# Reading a nanobody interface on a DUF4440 protein

The target was a DUF4440 domain-containing protein from Alphaproteobacteria, possibly a single domain of the full protein. Its binding site combined loops rich in aromatic residues and proline, a helix bearing glutamates and alanines, and a largely hydrophobic cluster drawn from helices and strands.

Target sequence: MDDDRVWNFETGLWKASEERYHERVDPECIMALSHAPYLFQGEAAVEAVTGTPEWDEVSFSNRSISRPQEGLIVVGYEVDAHKGDTRFRAACTSVYRRIEHEEWTVVQHAQIARDMADAG

Starting nanobody (VHH): EVQLVESGGRLVRTGGSLRLSCAASGFTSSIFTMGWFRQAPGKEREVVAAILIREGSPWHADSVKGRFTISRDNAKNTVYLQMNSLKPEDTAVYYCAAKVRPLSGGNPYEYWGQGTQVTVSS

Computed backbone of the complex, before any changes:
């Protein structure tokens, strides 16, 4: 998966436009989010992605891609997301695993909220 | 309109028990997580317990583990906090909160109740 497709895939975590997105979250995915209960895995991690409303605008900065071995992609970035008057900023990582030719799934996602009024 | 309404806060003696309730209404999106937070005078608000609404999986902060139990009744759109073996340091305003945006919601929980006072006396 080339870099542009990686960032398009990552954008899907934030601007999920429709139902096919749930097929991109691995059932073994583990997520660490900035709010209790903090650790989400299995069905809870899938629901965290599929239940998230779309952001109106999402931008990534300080983007990094690492390919430590074949079939494994690690990304790091900062996100700035807006919906109406709501803004969310975080530092994020994700890990993707290849399951089939041209078929990738997210197996890890983590967020550190960057807002001053912050994590609850 | 979206509302979270806490009830059950009162004065109790050390070692006593108390149950808080939080009724949710007016939500048009599914609630992903509900939680209980508390704030003692001069202290920062802290999370006490949380529950995944669909799954029913509870979570408790270390400071209350074994003493407090969060639970939910989805038919009533209500979560509870059973508080046992209460100590003076549990004295605080207790807030119910709900989160509907789990993944991109590194924000604090989006919805908050007005709070209910719990006072634990010696």
């Amino acid at each position: 998966m080339d870099d542009d497709r990686v960032w398009n895939f990552e954008t899907g975590l934030w601007k999920a436009s429709e139902e096919r997105y749930h097929e991109r979250v691995d059932p073994e995915c583990i997520m660490a989010l900035s709010h209790a209960p903090y650790l989400f895995q299995g069905e809870a991690a899938v629901e965290a992605v599929t239940g998230t409303p779309e952001w109106d605008e999402v931008s990534f900065s300080n983007r990094s891609i690492s390919r430590p071995q074949e079939g494994l992609i690690v990304v790091g970035y900062e996100v700035d997301a807006h919906k109406g008057d709501t803004r969310f900023r975080a530092a994020c990582t994700s890990v993707y695993r290849r399951i089939e030719h041209e078929e990738w799934t997210v197996v890890q996602h983590a967020q550190i909220a960057r807002d001053m009024a912050d994590a609850g | 309109e979206v509302q979270l309404v806490e009830s059950g806060g009162r004065l109790v003696r050390t070692g006593g028990s108390l149950r808080l309730s939080c009724a949710a209404s007016g939500f048009t999106s599914s609630i992903f997580t509900m939680g209980w937070f508390r704030q003692a005078p001069g202290k920062e608000r802290e999370v006490v317990a949380a529950i995944l609404i669909r799954e029913g999986s509870p979570w408790h902060a270390d400071s209350v583990k074994g003493r407090f139990t969060i639970s939910r009744d989805n038919a009533k759109n209500t979560v509870y906090l059973q508080m046992n073996s209460l100590k003076p340091e549990d004295t605080a305003v207790y807030y119910c909160a709900a989160k509907v945006r789990p993944l991109s919601g590194g924000n604090p929980y989006e919805y908050w109740g007005q709070g209910t006072q719990v006072t634990v006396s010696s």

All structures and outcomes here were computed from predicted interfaces, not measured. Numbering runs sequentially along each chain rather than by an antibody scheme, and residues belong to the binder unless marked as the target's. Each trial modified the baseline, meaning the best design so far, and replacements were carried forward only where stated.

## The CDR loops and their footprint

After Ala50→Phe/Arg54→Tyr, the binder was predicted to bind far more loosely. In CDR2, Ala50 had rested on target Ala36 and Arg54 on target Glu47. The variant could not be placed reliably, so crowding by a ring in place of alanine's methyl group was only a possible explanation.

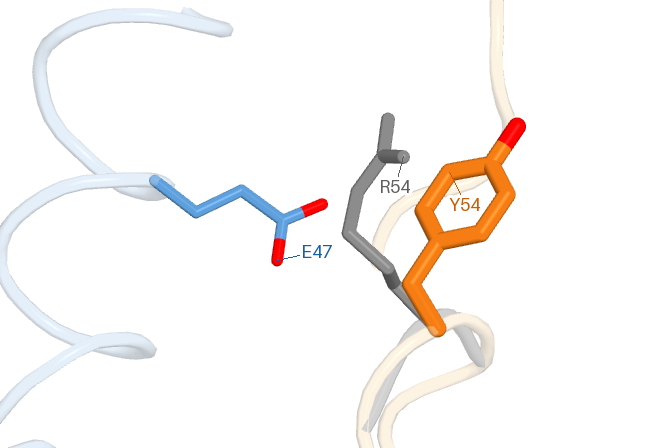
Arg54→Tyr beside target Glu47, overlaid on the baseline pose, with the old side chain gray, the new one orange and the target blue. In every panel, a dashed line is a polar contact in that particular model; the description keeps to bonds found in a majority of the models.

Next came Phe32→Arg/Ser104→Thr, and the predicted outcome was a loss of affinity. Phe32 in CDR1 had lain against target Phe40, Glu47 and Ala48, and Ser104 in CDR3 against target Trp55. No dependable pose emerged, though arginine plausibly suited the partly nonpolar surface under Phe32 poorly.

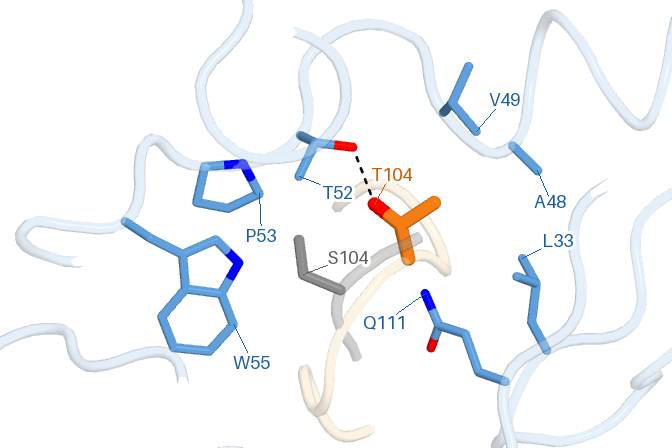
Ser104→Thr with target Leu33, Thr52, Pro53 and Trp55.

With Trp59→Ile/Gly105→Glu, predicted binding weakened sharply. The broad indole of Trp59 in CDR2 had covered target Ala36, Pro37 and Tyr38, while Gly105 in CDR3 had only grazed target Phe88. Isoleucine may have been too small to cover that loop, but the new contacts were uncertain.

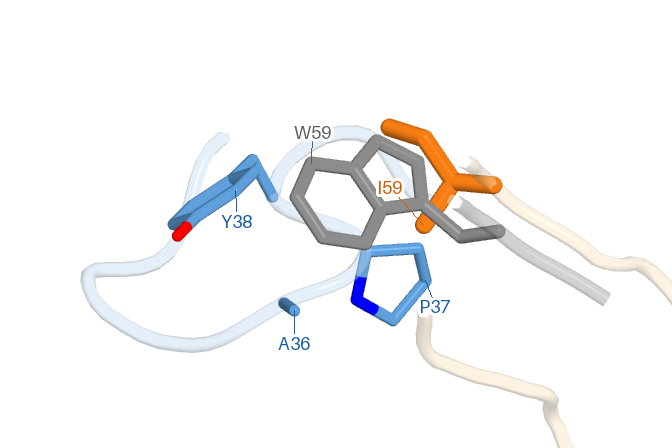
Trp59→Ile with target Ala36, Pro37 and Tyr38.

After Pro102→Leu/Tyr109→Arg, both in CDR3, the binder was expected to hold much less tightly. Pro102 had touched target Ala48 and hydrogen-bonded through its backbone to target His35, and Tyr109 had hydrogen-bonded to the backbone of target Ala36. Without a credible pose, the fate of those bonds was unknown.

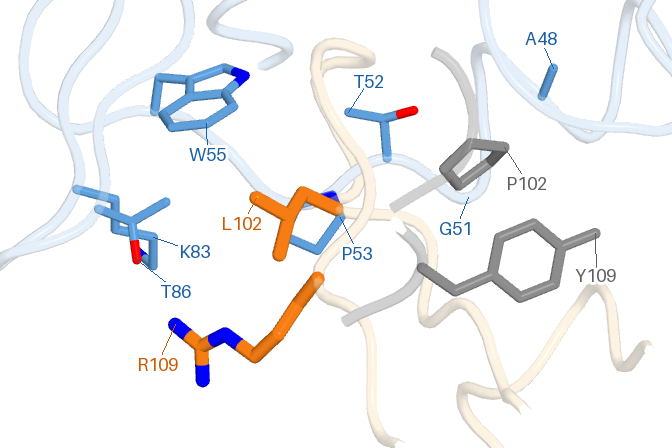
Pro102→Leu/Tyr109→Arg overlaid on the baseline pose, with target Ala48, Thr52, Trp55 and Lys83.

For Pro102→Ala/Gly105→Asp, the prediction was essentially unchanged affinity, and the baseline stayed. Ala102 still touched target Ala48 but lost the bond to target His35. Asp105 only brushed target Trp55 and Phe88, while Arg101 came near the similarly charged target Lys83. The lost bond thus seemed dispensable in this setting.

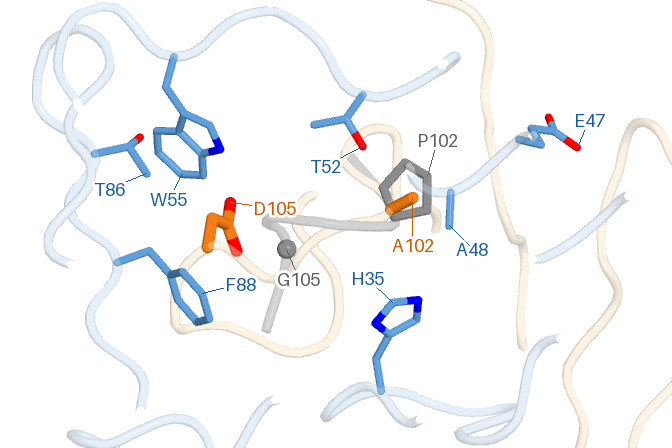
Pro102→Ala/Gly105→Asp with target His35, Ala48, Trp55 and Phe88.

With Phe32→Asn/Trp59→His, modelled binding fell steeply. The aromatic groups lying on target Phe40 and on the target's Ala36–Tyr38 loop both became smaller and more polar. Reduced nonpolar burial was a reasonable guess, with no trustworthy pose to confirm it.

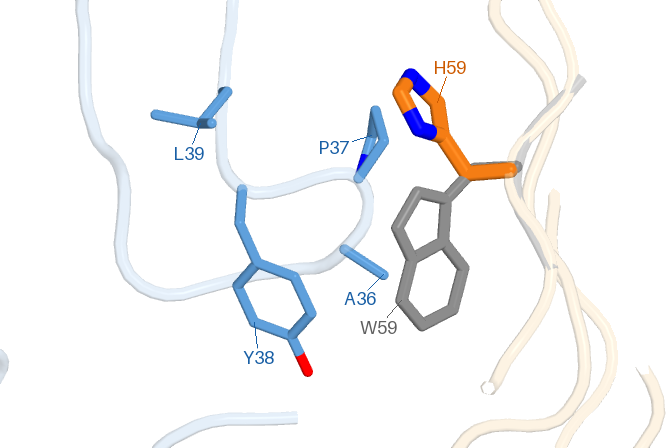
Trp59→His overlaid on the baseline pose, with target Ala36, Pro37, Tyr38 and Leu39.

## The target helix, the hydrophobic cluster and its rim

After Arg54→Phe/Leu103→Phe, the binder was predicted to bind more tightly, and this became the baseline. Arg54 had met only target Glu47, whereas Phe54 lay along target Glu43, Ala44 and Glu47, presumably against their nonpolar carbons. Neighbouring Glu55 lost its hydrogen bond to the backbone of target Ala44.

In CDR3, Leu103 had touched target Leu33 and Val49. Phe103 kept both, added target Trp14, Leu13, Met31, Thr52 and His109, and hydrogen-bonded through its backbone to target Thr52 and Gln111. The larger ring appeared to fill a hydrophobic pocket more completely, although the two replacements' contributions could not be separated.

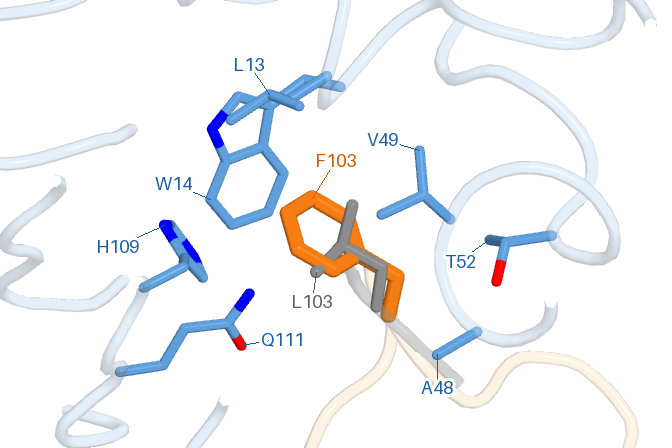
Leu103→Phe with target Leu13, Trp14, Val49, Thr52, His109 and Gln111.

The following trial was Arg101→Ile/Tyr109→Phe. Its predicted outcome was a gain of affinity, and both replacements were carried forward. Arg101 had rested on target Pro53 and hydrogen-bonded to its backbone; Ile101 lay against target Pro53 and Trp55, rings that suit a nonpolar partner. Phe109, lacking a hydroxyl, lost the bond to target Ala36, and framework Val47 also lost contact with that alanine. Better packing at position 101 may have outweighed these losses.

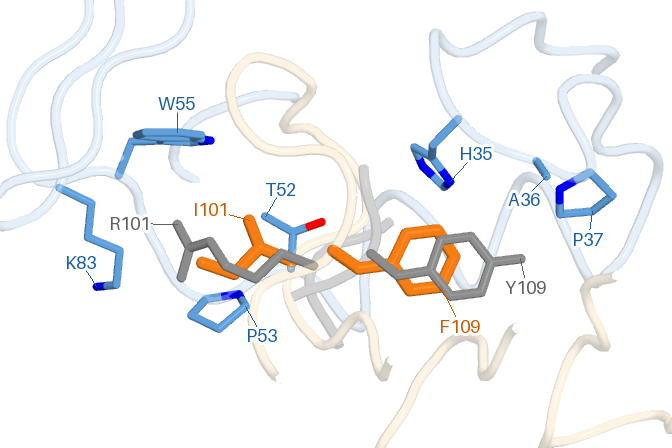
Arg101→Ile/Tyr109→Phe with target His35, Ala36, Pro53 and Trp55.

With Gly105→Ser/Gly106→Leu, predicted binding weakened. Both CDR3 glycines had scarcely met the target. Ser105 made only glancing contacts, while Leu106 settled against target Phe88. That added contact did not explain the decline; perhaps the loop benefited from glycine's backbone freedom.

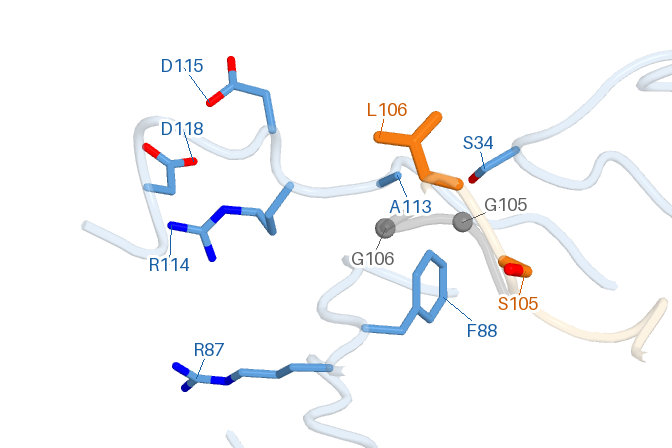
Gly105→Ser/Gly106→Leu with target Ser34, Arg87, Phe88 and Ala113.

After Ala50→Arg/Gly105→Asn, the binder was expected to bind far more weakly. No reliable pose was found. As with phenylalanine earlier, a large side chain had replaced the methyl group facing target Ala36, suggesting limited room there, though Asn105 could also have contributed.

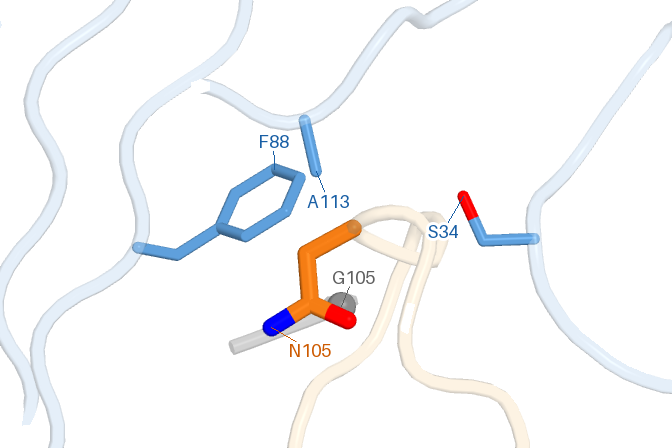
Gly105→Asn with target Ser34, Phe88 and Ala113.

For Phe103→Tyr/Ser104→Phe, the computed outcome was a large loss of affinity. The pose shifted: Tyr103 left the pocket for target Pro53 and Trp55, and Phe104 took its place among target Leu13, Trp14, Met31, Val49 and His109. Meanwhile Phe32 lost target Ala48, and Phe54 lost target Ala44 and Glu47. Filling the pocket from the adjacent position apparently pulled the other loops away from the helix.

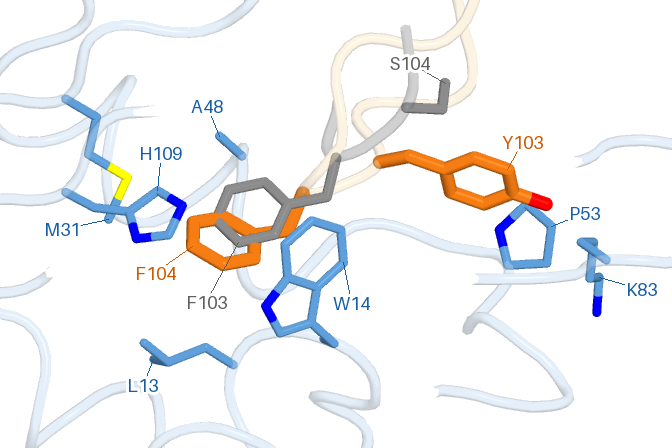
Phe103→Tyr/Ser104→Phe with target Leu13, Trp14, Met31, Pro53 and His109.

## CDR2 and its neighbours

With Phe32→Lys/Trp59→Tyr, modelled binding weakened greatly. Tyr59 retained tryptophan's contacts with target Ala36, Pro37 and Tyr38. Phe32 had pressed on target His35, Phe40, Glu47 and Ala48, but Lys32 merely skimmed target Glu47 and Gly51. Phe54 also lost target Glu43 and Ala44, and Phe103 lost target Leu33. This pointed toward position 32 without clearing Tyr59.

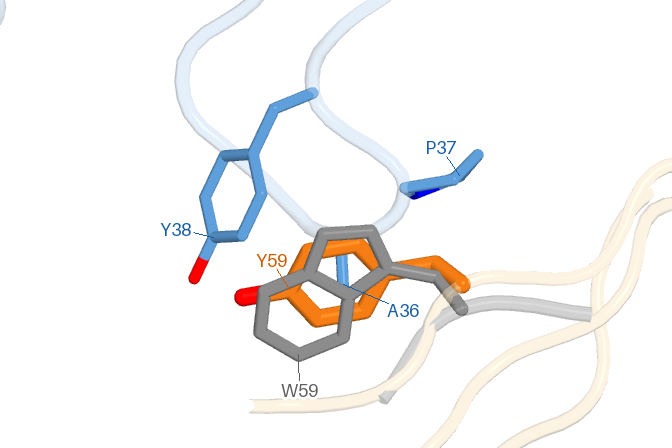
Trp59→Tyr with target Ala36, Pro37 and Tyr38.

After Glu55→Phe/Ser104→Tyr, the binder was predicted to bind much more loosely. Glu55 had hardly reached target Ala44, and Ser104 had sat against target Trp55. The variant's placement was unresolved, but a ring at position 104 may again have disturbed CDR3.

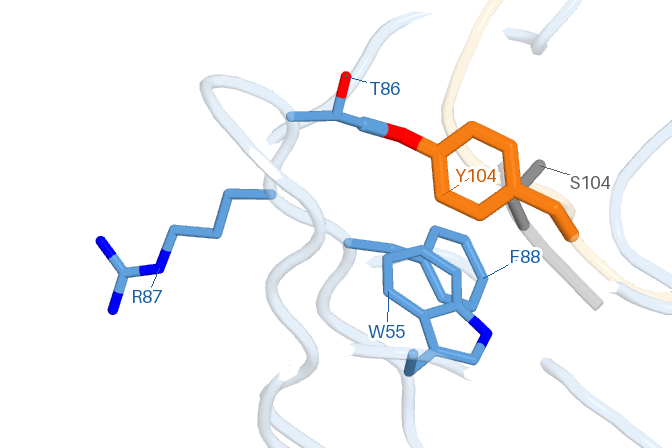
Ser104→Tyr with target Trp55, Thr86, Arg87 and Phe88.

Then came Trp59→Leu/Val100→Ser, with a large predicted loss of affinity. Val100 in CDR3 had only brushed target Gly51 and Pro53, so removing the indole from the target's Ala36–Tyr38 loop seemed the likelier cause. No convincing pose was available to test this.

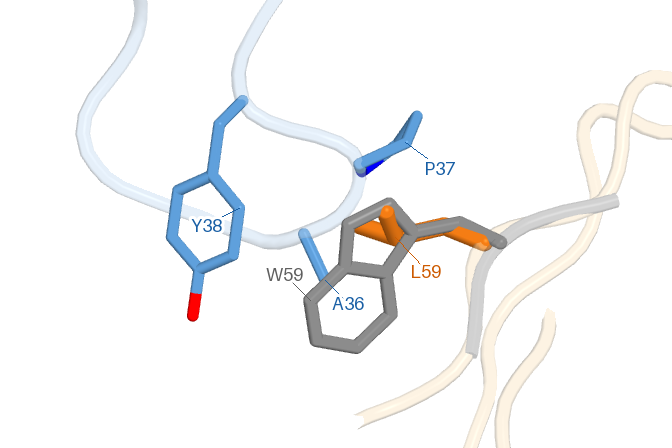
Trp59→Leu overlaid on the baseline pose, with target Ala36, Pro37 and Tyr38.

With Trp59→Met/Gly106→Asn, computed binding dropped sharply. Gly106 had lightly touched target Met116, and the variant had no settled pose. Methionine, like leucine and isoleucine, is nonpolar but lacks a flat ring, suggesting that hydrophobicity alone was insufficient at position 59.

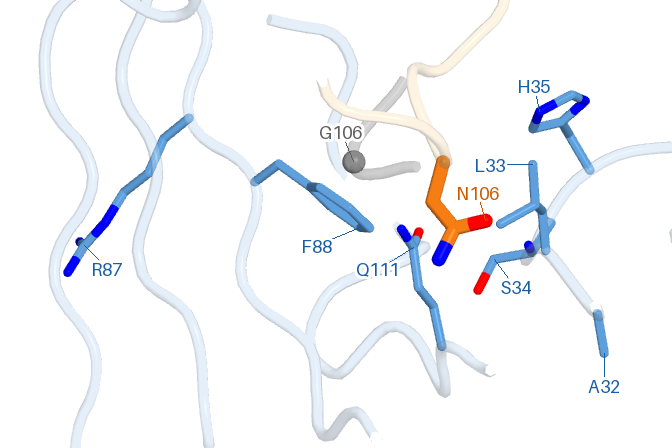
Gly106→Asn overlaid on the baseline pose, with target Ser34, His35, Phe88 and Gln111.

## Along CDR3

After Ser30→Arg/Phe109→Tyr, the binder was expected to bind more tightly, and the pair entered the baseline. Phe109 had only grazed target His35 and Ala36. The restored tyrosine again hydrogen-bonded to the backbone of target Ala36, and Val47 regained its contact there. Neither residue at CDR1 position 30 touched the target steadily, so the hydroxyl offered the simpler explanation, although an indirect effect of Arg30 remained possible.

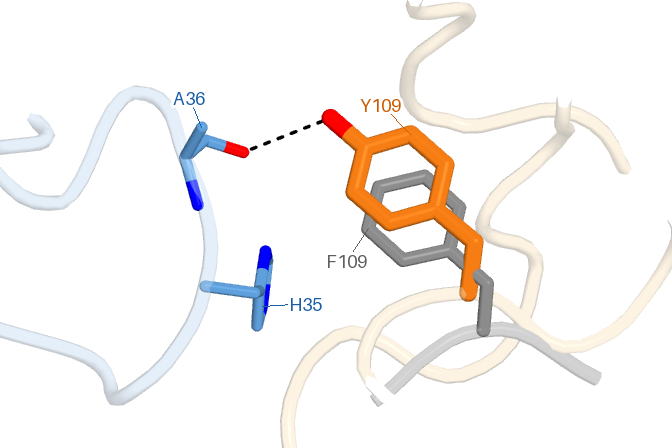
Phe109→Tyr with target His35 and Ala36.

For Ile101→Gly/Ser104→Val, the prediction was a large loss of affinity. Gly101 barely reached target Pro53, where isoleucine had rested, and position 104 exchanged target Trp55 for target Trp14. Phe103 lost target Trp14, while Pro102 lost target Thr52 and its bond to target His35. Glu55 gained packing and a hydrogen bond at target Ala44, apparently too little to offset the rearranged CDR3.

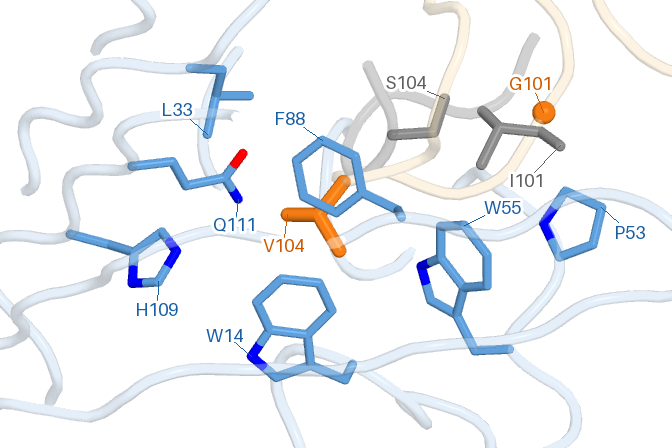
Ile101→Gly/Ser104→Val with target Trp14, Leu33, Pro53 and Trp55.

With Pro102→Ala/Ser104→Val, predicted binding weakened. Ala102 kept target Ala48 but lost target His35, Gly51 and Thr52. Val104 touched target Trp55 and Phe88, and the Gly105 backbone bonded to target Gln111, yet Phe103 lost target Leu33 and Ala48 and its backbone bond to target Trp55. Because Ala102 had seemed tolerated earlier, the branched valine was the stronger suspect, though that earlier trial had a different baseline and accompanying replacement.

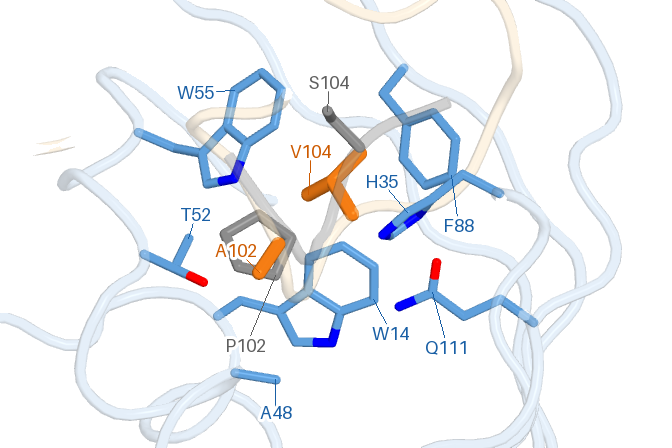
Pro102→Ala/Ser104→Val with target His35, Ala48, Trp55, Phe88 and Gln111.

## The whole interface

The best design carried Ser30→Arg/Arg54→Phe/Arg101→Ile/Leu103→Phe, with Tyr109 restored. It was predicted to bind far better than the starting nanobody, and its interface was modelled with moderate confidence.

Final sequence: EVQLVESGGRLVRTGGSLRLSCAASGFTSRIFTMGWFRQAPGKEREVVAAILIFEGSPWHADSVKGRFTISRDNAKNTVYLQMNSLKPEDTAVYYCAAKVIPFSGGNPYEYWGQGTQVTVSS

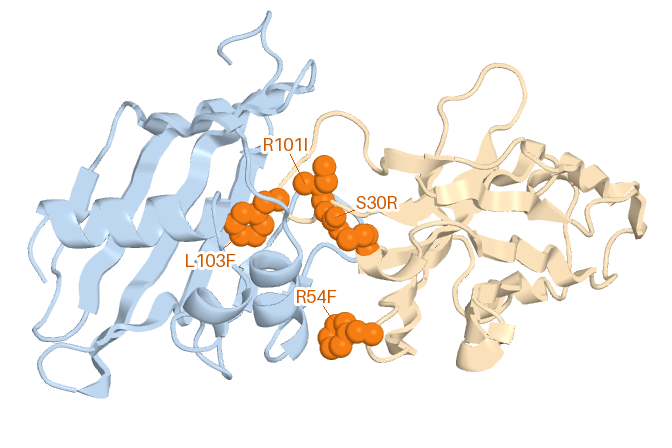
The final complex, with the target pale blue, the binder pale orange and the side chains that differ from the start as orange spheres.

The predictions favored a binder built around aromatic packing: Phe103 in the pocket lined by target Leu13, Trp14, Met31 and Val49, Phe32 and Phe54 along the target's Glu43–Ala48 stretch, and Trp59 across the target's Ala36–Tyr38 loop. They also favored nonpolar Ile101 on target Pro53 and a tyrosine at position 109 to hydrogen-bond with the backbone of target Ala36.

They disfavored removing the rings at positions 32 and 59, enlarging Ala50, Ser104 or Gly106, and adding contacts that displaced Phe103. Since replacements came in pairs, each preference remained an inference, but together they pointed to large rings on the target's nonpolar surfaces, with small neighbours leaving those rings room to sit.